# Minibinder variants against the putative sugar epimerase YhfK

The target was YhfK, a putative sugar epimerase from Pseudomonadota.

Target sequence: MKVLVIGATGGVGSRLVPMLVESGHEVHGLHRHPEQAKALQRQGATPHAGDLMEMQVADYRAAVRGMDAVVFSAGAGGAGEAQASRIDGDAPEVMVQAMQAEGVGRLVVVSVFPEAGRARQVSDTFEHYMACKKRADVAVARSGLDWVILRPGTLISEDGDGAVTAARVAPYGDVARGDVAAAIAAVLERPWLRWEAVELTDGDVPVGDALDTFRR

Starting 70-residue minibinder: GVGELKWAVMFALDLFLIATKDEEKRKKAEKLLNEAKTKDLSEEELEEIVDEAREELGDAWTDIYENEAV

The predicted pose of the binder on its target:
Amino acid sequence: MKVLVIGATGGVGSRLVPMLVESGHEVHGLHRHPEQAKALQRQGATPHAGDLMEMQVADYRAAVRGMDAVVFSAGAGGAGEAQASRIDGDAPEVMVQAMQAEGVGRLVVVSVFPEAGRARQVSDTFEHYMACKKRADVAVARSGLDWVILRPGTLISEDGDGAVTAARVAPYGDVARGDVAAAIAAVLERPWLRWEAVELTDGDVPVGDALDTFRR
Amino acid sequence: GVGELKWAVMFALDLFLIATKDEEKRKKAEKLLNEAKTKDLSEEELEEIVDEAREELGDAWTDIYENEAV
């Protein structure tokens, strides 16, 4: 498939791109900084320059045109309030609008566990982030696209072992960024898997087998 | 700017507190978060909180702080 990865140079995206290339996909990676283009090319991806803080619907339309699937794995949660609002909150809705306009129907979004921080009183900064992610999830879920929303627990900068817990409802926990990448790749191999929000943590089930439990 | 640094520090401390199982580190992180939340800190004072968090909370906090959300 032709796959556009938004967030291709992030922690999840940089692990995902080589997985998709190795699986035989034609991978297109959105990157902000010019120096990131060569790293994407070395991984076997086609780089596309774009700054999510500035991109409008026309920019998203150009990026998604001709793609078979889009992965949204970008986030600016820790960068600042404006960045979280623009990237985590608003960008998925604008991207969905662009995908609808270009006739691109397959979407995987990396979101967040809704109950993250529920066991304690978090700061207003984290509450704003959670509100942004919820707003984005609503836009995706109402889009009519063949969407999957992945809801990872606390991300750990590790490649993982390809084993997870994946369910509609799961206990909160940690998950390796590499196992989130493996889950995205596995969703893309499963065109029947759609219209599901998947809670994703570390576990002992191979990611493909865990996702197969969603099959009706 | 100072607003962005405050956001980054508080966000990383919140995520650390959600994830940590270490009671001693939890207490230290709660103290740092309270300072960042309740005091009107300069950029230099916020950078001191970052330095203290790196030292006291270790690699787990540093990984959260230095990596993007995804």

The site on YhfK included a glycine-rich loop (Gly75 to Gly80), a loop carrying Arg120, Val122 and Ser123, and the helix bearing Thr125, Phe126 and Tyr129. The binder laid its first helix across these elements, while its C-terminal tail reached target Ser73 and Val110.

All structures and binding effects described here were predicted by computation, not measured. Each variant was built from, and compared with, the best design at that point, called the template.

## 1. Positions 10, 17 and 18

Mutating methionine 10 to alanine, leucine 17 to isoleucine and isoleucine 18 to leucine lowered predicted affinity. In the template, binder Met10 only grazed the target, Leu17 lay against target Arg120, and Ile18 nestled among target Gly117, Val122, Phe126 and Tyr172. The variant could not be placed reliably, and the three helix mutations could not be judged separately.

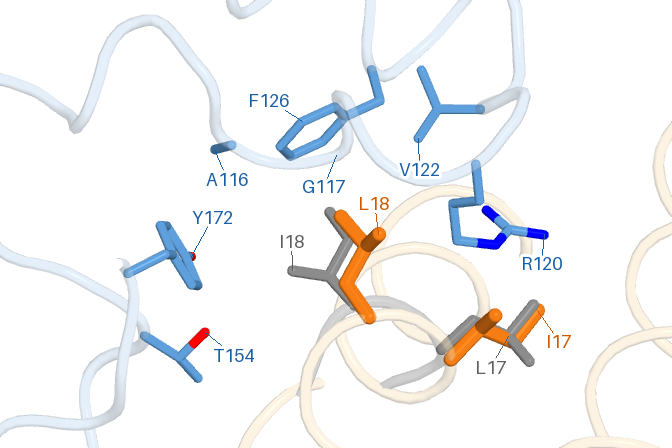
Leucine 17 to isoleucine and isoleucine 18 to leucine, overlaid on the template's pose, with old side chains gray, new ones orange and target residues, including Arg120 and Phe126, blue. Each close-up shows one of several predicted models, with close polar atoms joined by dashes; only those that persist from model to model count as bonds in the text.

## 2. Position 70

Predicted affinity fell on changing valine 70 to leucine. The binder's terminal valine had rested against target Ser73 and Val110. No dependable complex emerged with leucine, whose longer side chain may have fitted that space poorly.

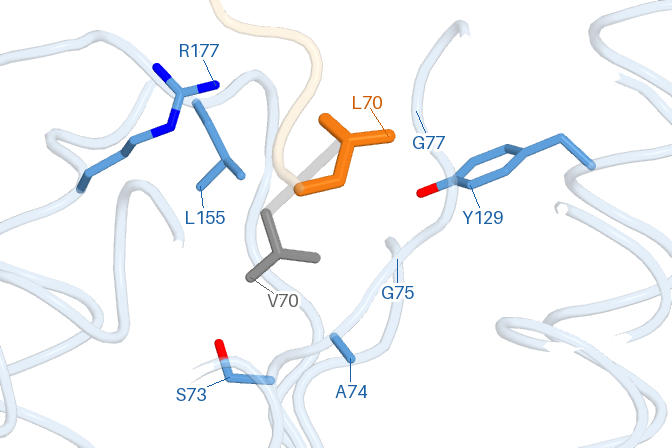
Valine 70 to leucine, near target Ser73, Gly75 and Leu155.

## 3. Positions 8, 11 and 70

With alanine 8 to glutamate, phenylalanine 11 to glutamate and valine 70 to lysine, predicted affinity fell sharply. Binder Phe11 had spanned target Gly77, Gly78, Phe126 and Tyr129, while Ala8 merely brushed the same Gly78. The new contacts were uncertain, but burying charges in place of nonpolar groups was probably costly.

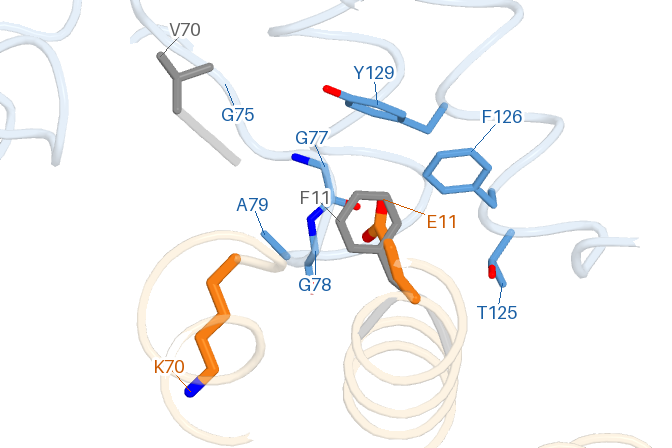
Phenylalanine 11 to glutamate and valine 70 to lysine, overlaid on the template's pose near target Gly75, Gly78 and Phe126.

## 4. Position 70

Valine 70 to serine reduced predicted affinity and left the binding mode unresolved. A small polar side chain would offer less packing against target Ser73 and Val110. Together with the leucine result, this suggested a preference for a compact hydrophobic residue.

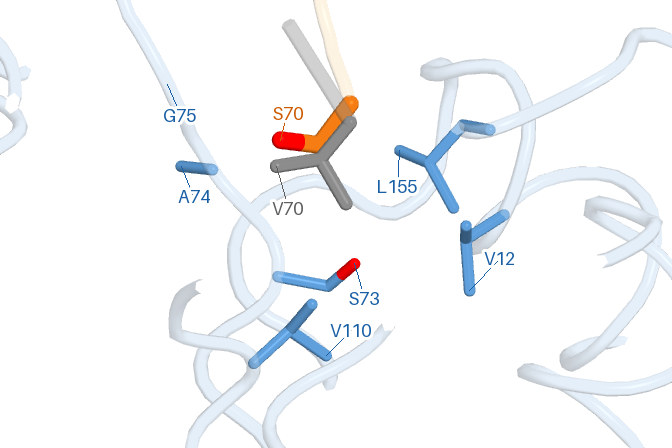
Valine 70 to serine, beside target Val12, Ser73 and Val110.

## 5. Positions 11, 14 and 69

Combining phenylalanine 11 to isoleucine, aspartate 14 to tyrosine and alanine 69 to glutamine caused a large fall in predicted affinity. Binder Asp14 had formed a salt bridge with target Arg120 and hydrogen bonds with Ser123, and binder Ala69 had touched target Gly75. Lost polar bonds, the missing ring at position 11 or a crowded tail could each have contributed, but no reliable structure distinguished them.

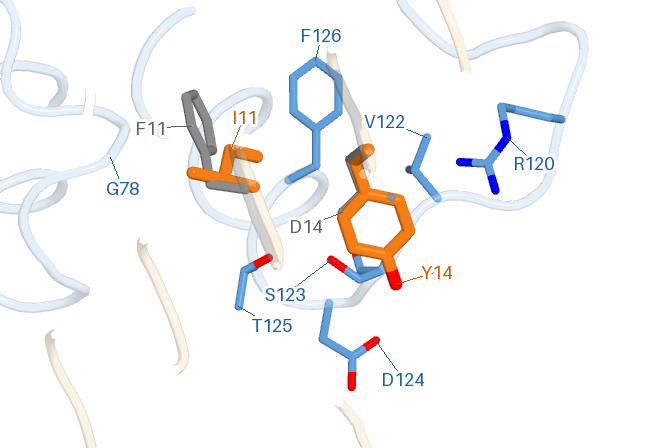
Aspartate 14 to tyrosine and phenylalanine 11 to isoleucine, overlaid on the template's pose near target Arg120, Ser123 and Phe126.

## 6. Position 18

Isoleucine 18 to leucine, made alone, lowered predicted affinity steeply and gave no trustworthy complex. The two residues share a volume but branch differently, so the patch around target Val122, Phe126 and Tyr172 appeared sensitive to shape. The fall exceeded that of variant 1, whose other mutations may have partly compensated.

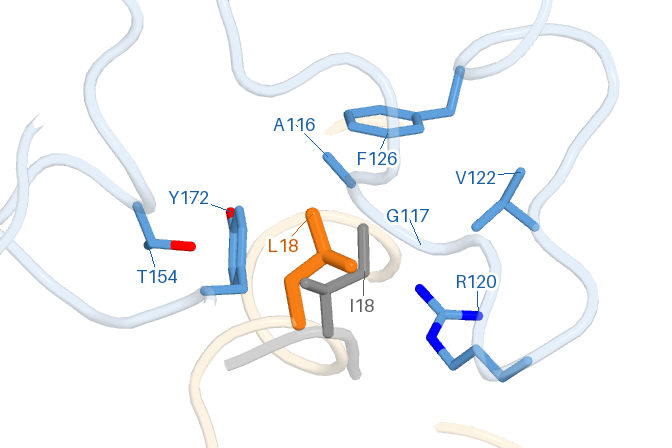
Isoleucine 18 to leucine, among target Gly117, Val122, Phe126 and Tyr172.

## 7. Position 11

Changing phenylalanine 11 to glutamine sent predicted affinity far below the template's. Although the variant's position was uncertain, a flexible polar amide was presumably a poor substitute for a flat ring between the target's glycine loop and its aromatic Phe126 and Tyr129.

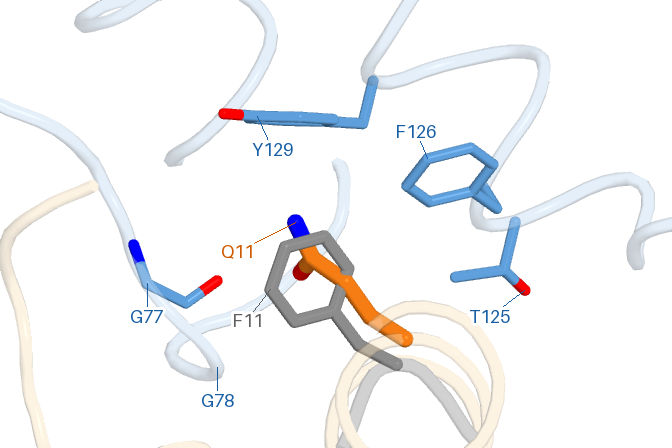
Phenylalanine 11 to glutamine, facing target Gly77, Phe126 and Tyr129.

## 8. Position 15

Leucine 15 to phenylalanine left predicted affinity essentially unchanged. On the first helix, the new ring kept leucine's contact with target Phe126 and added Tyr129, but binder Phe11 lost its own contact with Phe126. Gain and loss may have cancelled, and the starting design remained the template.

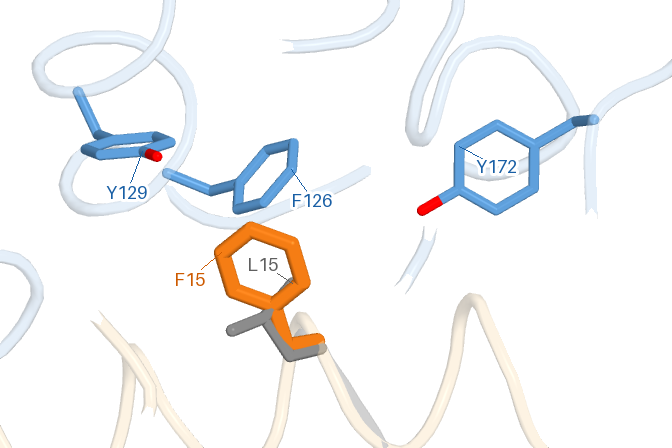
Leucine 15 to phenylalanine, beside target Phe126, Tyr129 and Tyr172.

## 9. Position 11

After mutation of phenylalanine 11 to tyrosine, predicted affinity dropped sharply. Tyrosine adds only a hydroxyl, so aromatic character alone was evidently insufficient. The hydroxyl may have lacked room or a hydrogen-bond partner, though the model was too uncertain to show this.

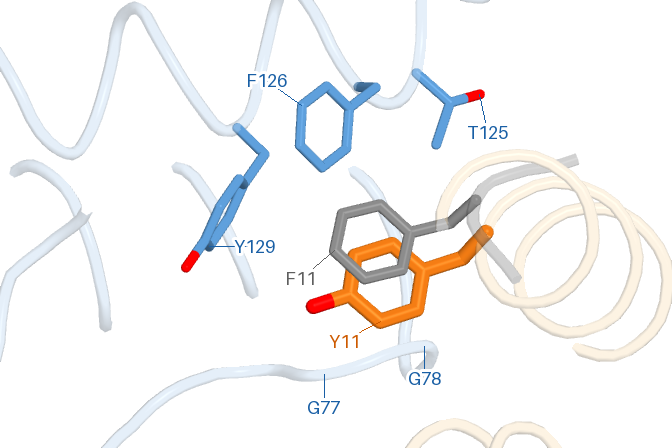
Phenylalanine 11 to tyrosine, near target Gly78, Phe126 and Tyr129.

## 10. Positions 4, 11 and 69

Glutamate 4 to aspartate, phenylalanine 11 to leucine and alanine 69 to methionine together lowered predicted affinity. Binder Glu4 had hydrogen-bonded to target Gln83, which the shorter aspartate might not reach. The fall was milder than with other replacements of Phe11, perhaps because leucine preserved some packing, but the accompanying mutations and an ill-defined complex left this open.

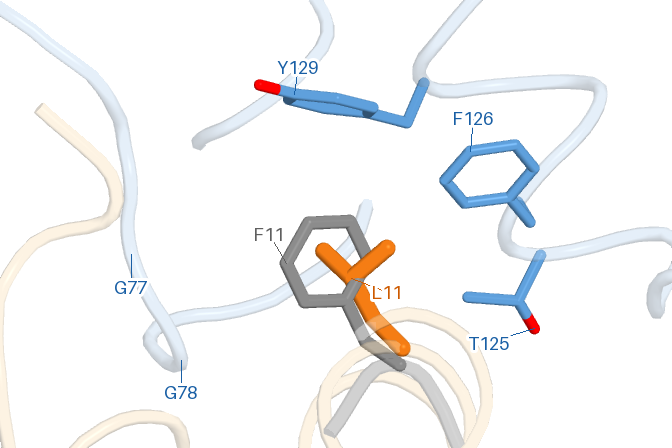
Phenylalanine 11 to leucine, with target Gly77, Phe126 and Tyr129.

## 11. Position 69

Alanine 69 to glycine raised predicted affinity, and this variant became the template. Alanine's contact with target Gly75 gave way to a hydrogen bond from the glycine backbone to target Arg177. Glycine tolerates unusual backbone angles, which may have let the tail settle differently.

Elsewhere, binder Trp7 gained contact with target Ala84, and binder Arg26 with target Arg120. Binder Leu17 traded its packing against that arginine for a backbone hydrogen bond, and Asp14 lost its salt bridge to it. Binder Asp63 also lost its bond to the backbone of target Ser157.

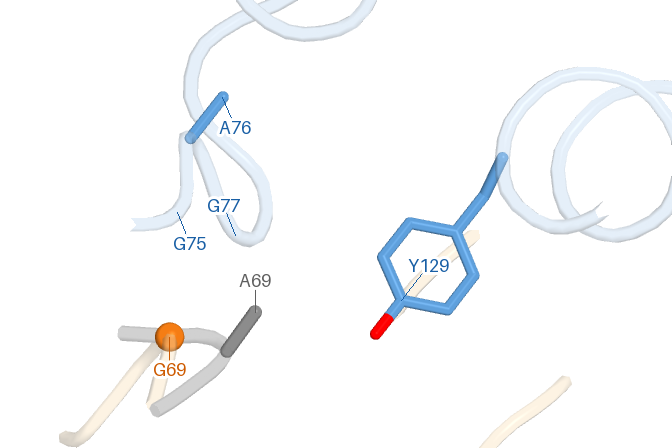
Alanine 69 to glycine, alongside target Gly75, Ala76 and Gly77.

## 12. Positions 11, 17 and 18

With phenylalanine 11 to glutamine, leucine 17 to tryptophan and isoleucine 18 to alanine, predicted affinity fell steeply and no credible arrangement emerged. The glutamine had already been damaging alone, and alanine would remove most of the packing around target Val122 and Tyr172. The tryptophan's effect could not be isolated.

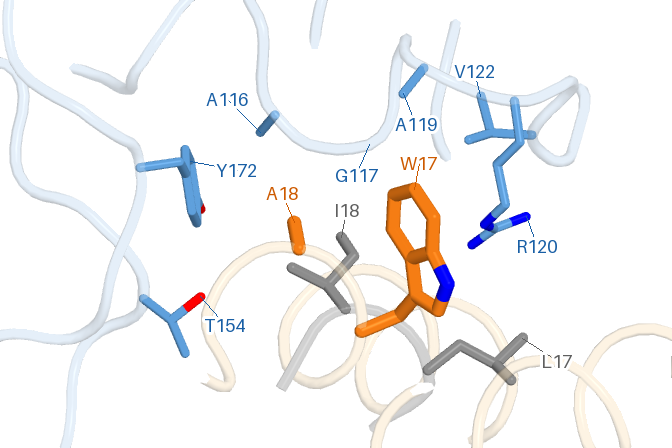
Isoleucine 18 to alanine and leucine 17 to tryptophan, near target Arg120, Val122 and Tyr172.

## 13. Position 17

Leucine 17 to isoleucine produced a large rise in predicted affinity and was carried forward. Binder Ile17 lay against target Arg120, replacing the backbone hydrogen bond. Binder Met10 and Leu33 also gained contacts with target Thr125 and Val122, respectively, suggesting that the altered branching seated the binder more closely. In variant 1, on the earlier template, any such benefit may have been masked by leucine at position 18.

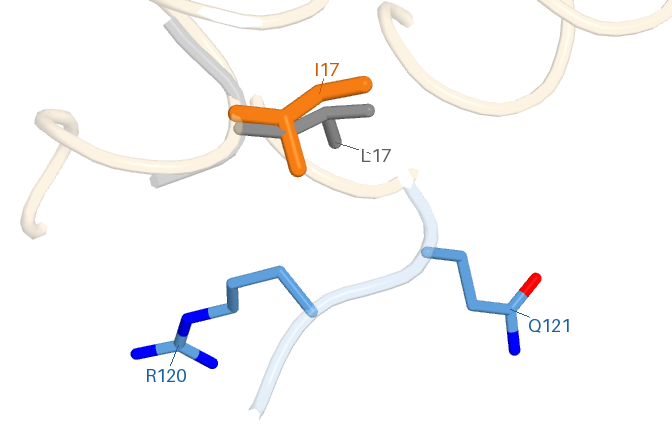
Leucine 17 to isoleucine, beside target Arg120 and Gln121.

## 14. Positions 10, 57 and 68

When methionine 10 to lysine, leucine 57 to phenylalanine and glutamate 68 to methionine were combined, predicted affinity rose, and all three entered the template. Binder Lys10 kept the packing against target Thr125, hydrogen-bonded to it and formed a salt bridge with target Asp124. In the tail, where Glu68 had scarcely met the target, Met68 covered target Gly77 and Gly78. Binder Phe57, in the third helix, made no lasting target contact, like the leucine before it.

Binder Ala8 also gained contact with target Gly78, and the backbone of binder Asn67 bonded to target Arg177, while binder Leu15 left target Phe126. Both charge pairing and added packing were plausible contributors, but neither was tested alone.

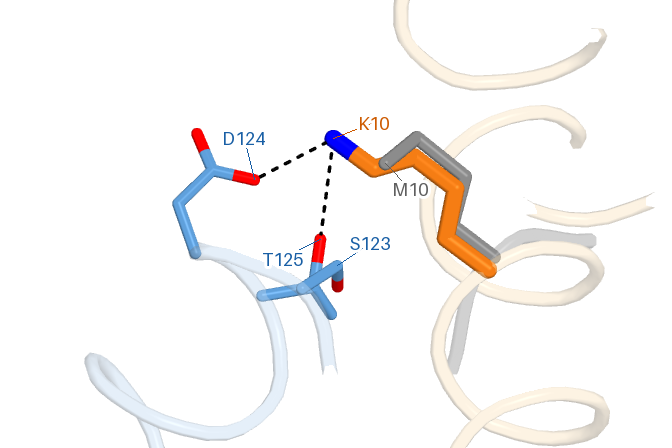
Methionine 10 to lysine, facing target Ser123, Asp124 and Thr125.

## 15. Positions 14, 68 and 70

Aspartate 14 to leucine, methionine 68 to histidine and valine 70 to phenylalanine greatly reduced predicted affinity, so the template was kept. Leucine could not reproduce Asp14's hydrogen bonds to target Ser123 and the Phe126 backbone, and histidine may have covered the glycine loop less well. A bulky ring might also have dislodged the terminus, where binder Val70 had made backbone hydrogen bonds with target Gly11 and Val12. Without a reliable structure, these explanations remained tentative.

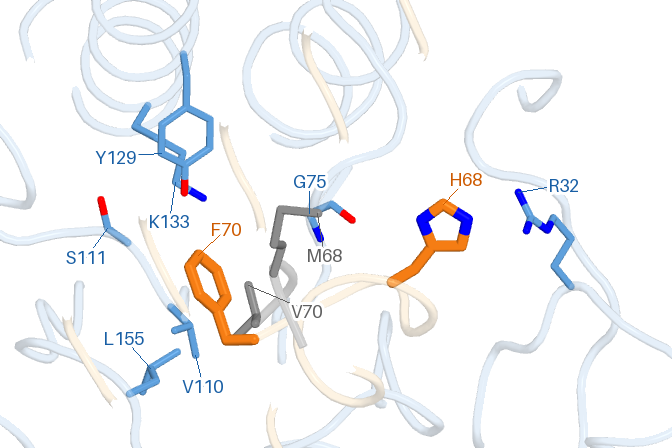
Valine 70 to phenylalanine and methionine 68 to histidine, near target Gly75, Val110 and Tyr129.

## The resulting design and the site's preferences

Variant 14 was the best overall, with a confidently modelled interface and predicted affinity far above that of the start. Its new residues were Lys10, Ile17, Phe57, Met68 and Gly69.

Final sequence: GVGELKWAVKFALDLFIIATKDEEKRKKAEKLLNEAKTKDLSEEELEEIVDEAREEFGDAWTDIYENMGV

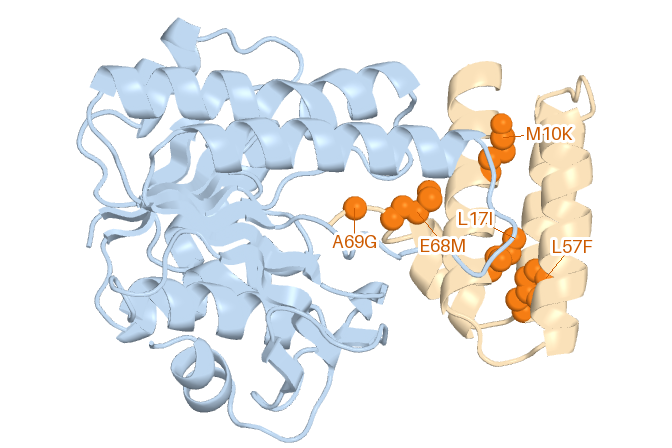
The final complex, with the target pale blue, the binder pale orange and side chains differing from the start as orange spheres.

The predictions favored a first helix with precisely shaped hydrophobic residues: phenylalanine at 11 against target Phe126 and Tyr129, isoleucine at 17 against Arg120, and isoleucine at 18 against Val122 and Tyr172. Binder Trp7 made broad contact around the glycine loop but was never varied. Aspartate at 14 and lysine at 10 supplied polar partners for target Ser123 to Thr125, although both were assessed only in combinations.

In the tail, the predictions favored glycine at 69, compact valine at 70 and, less certainly, methionine at 68. Extra bulk at 15 brought no benefit. The changes to avoid were polar groups at 11, even a single hydroxyl, leucine at 18, and longer or polar side chains at 70.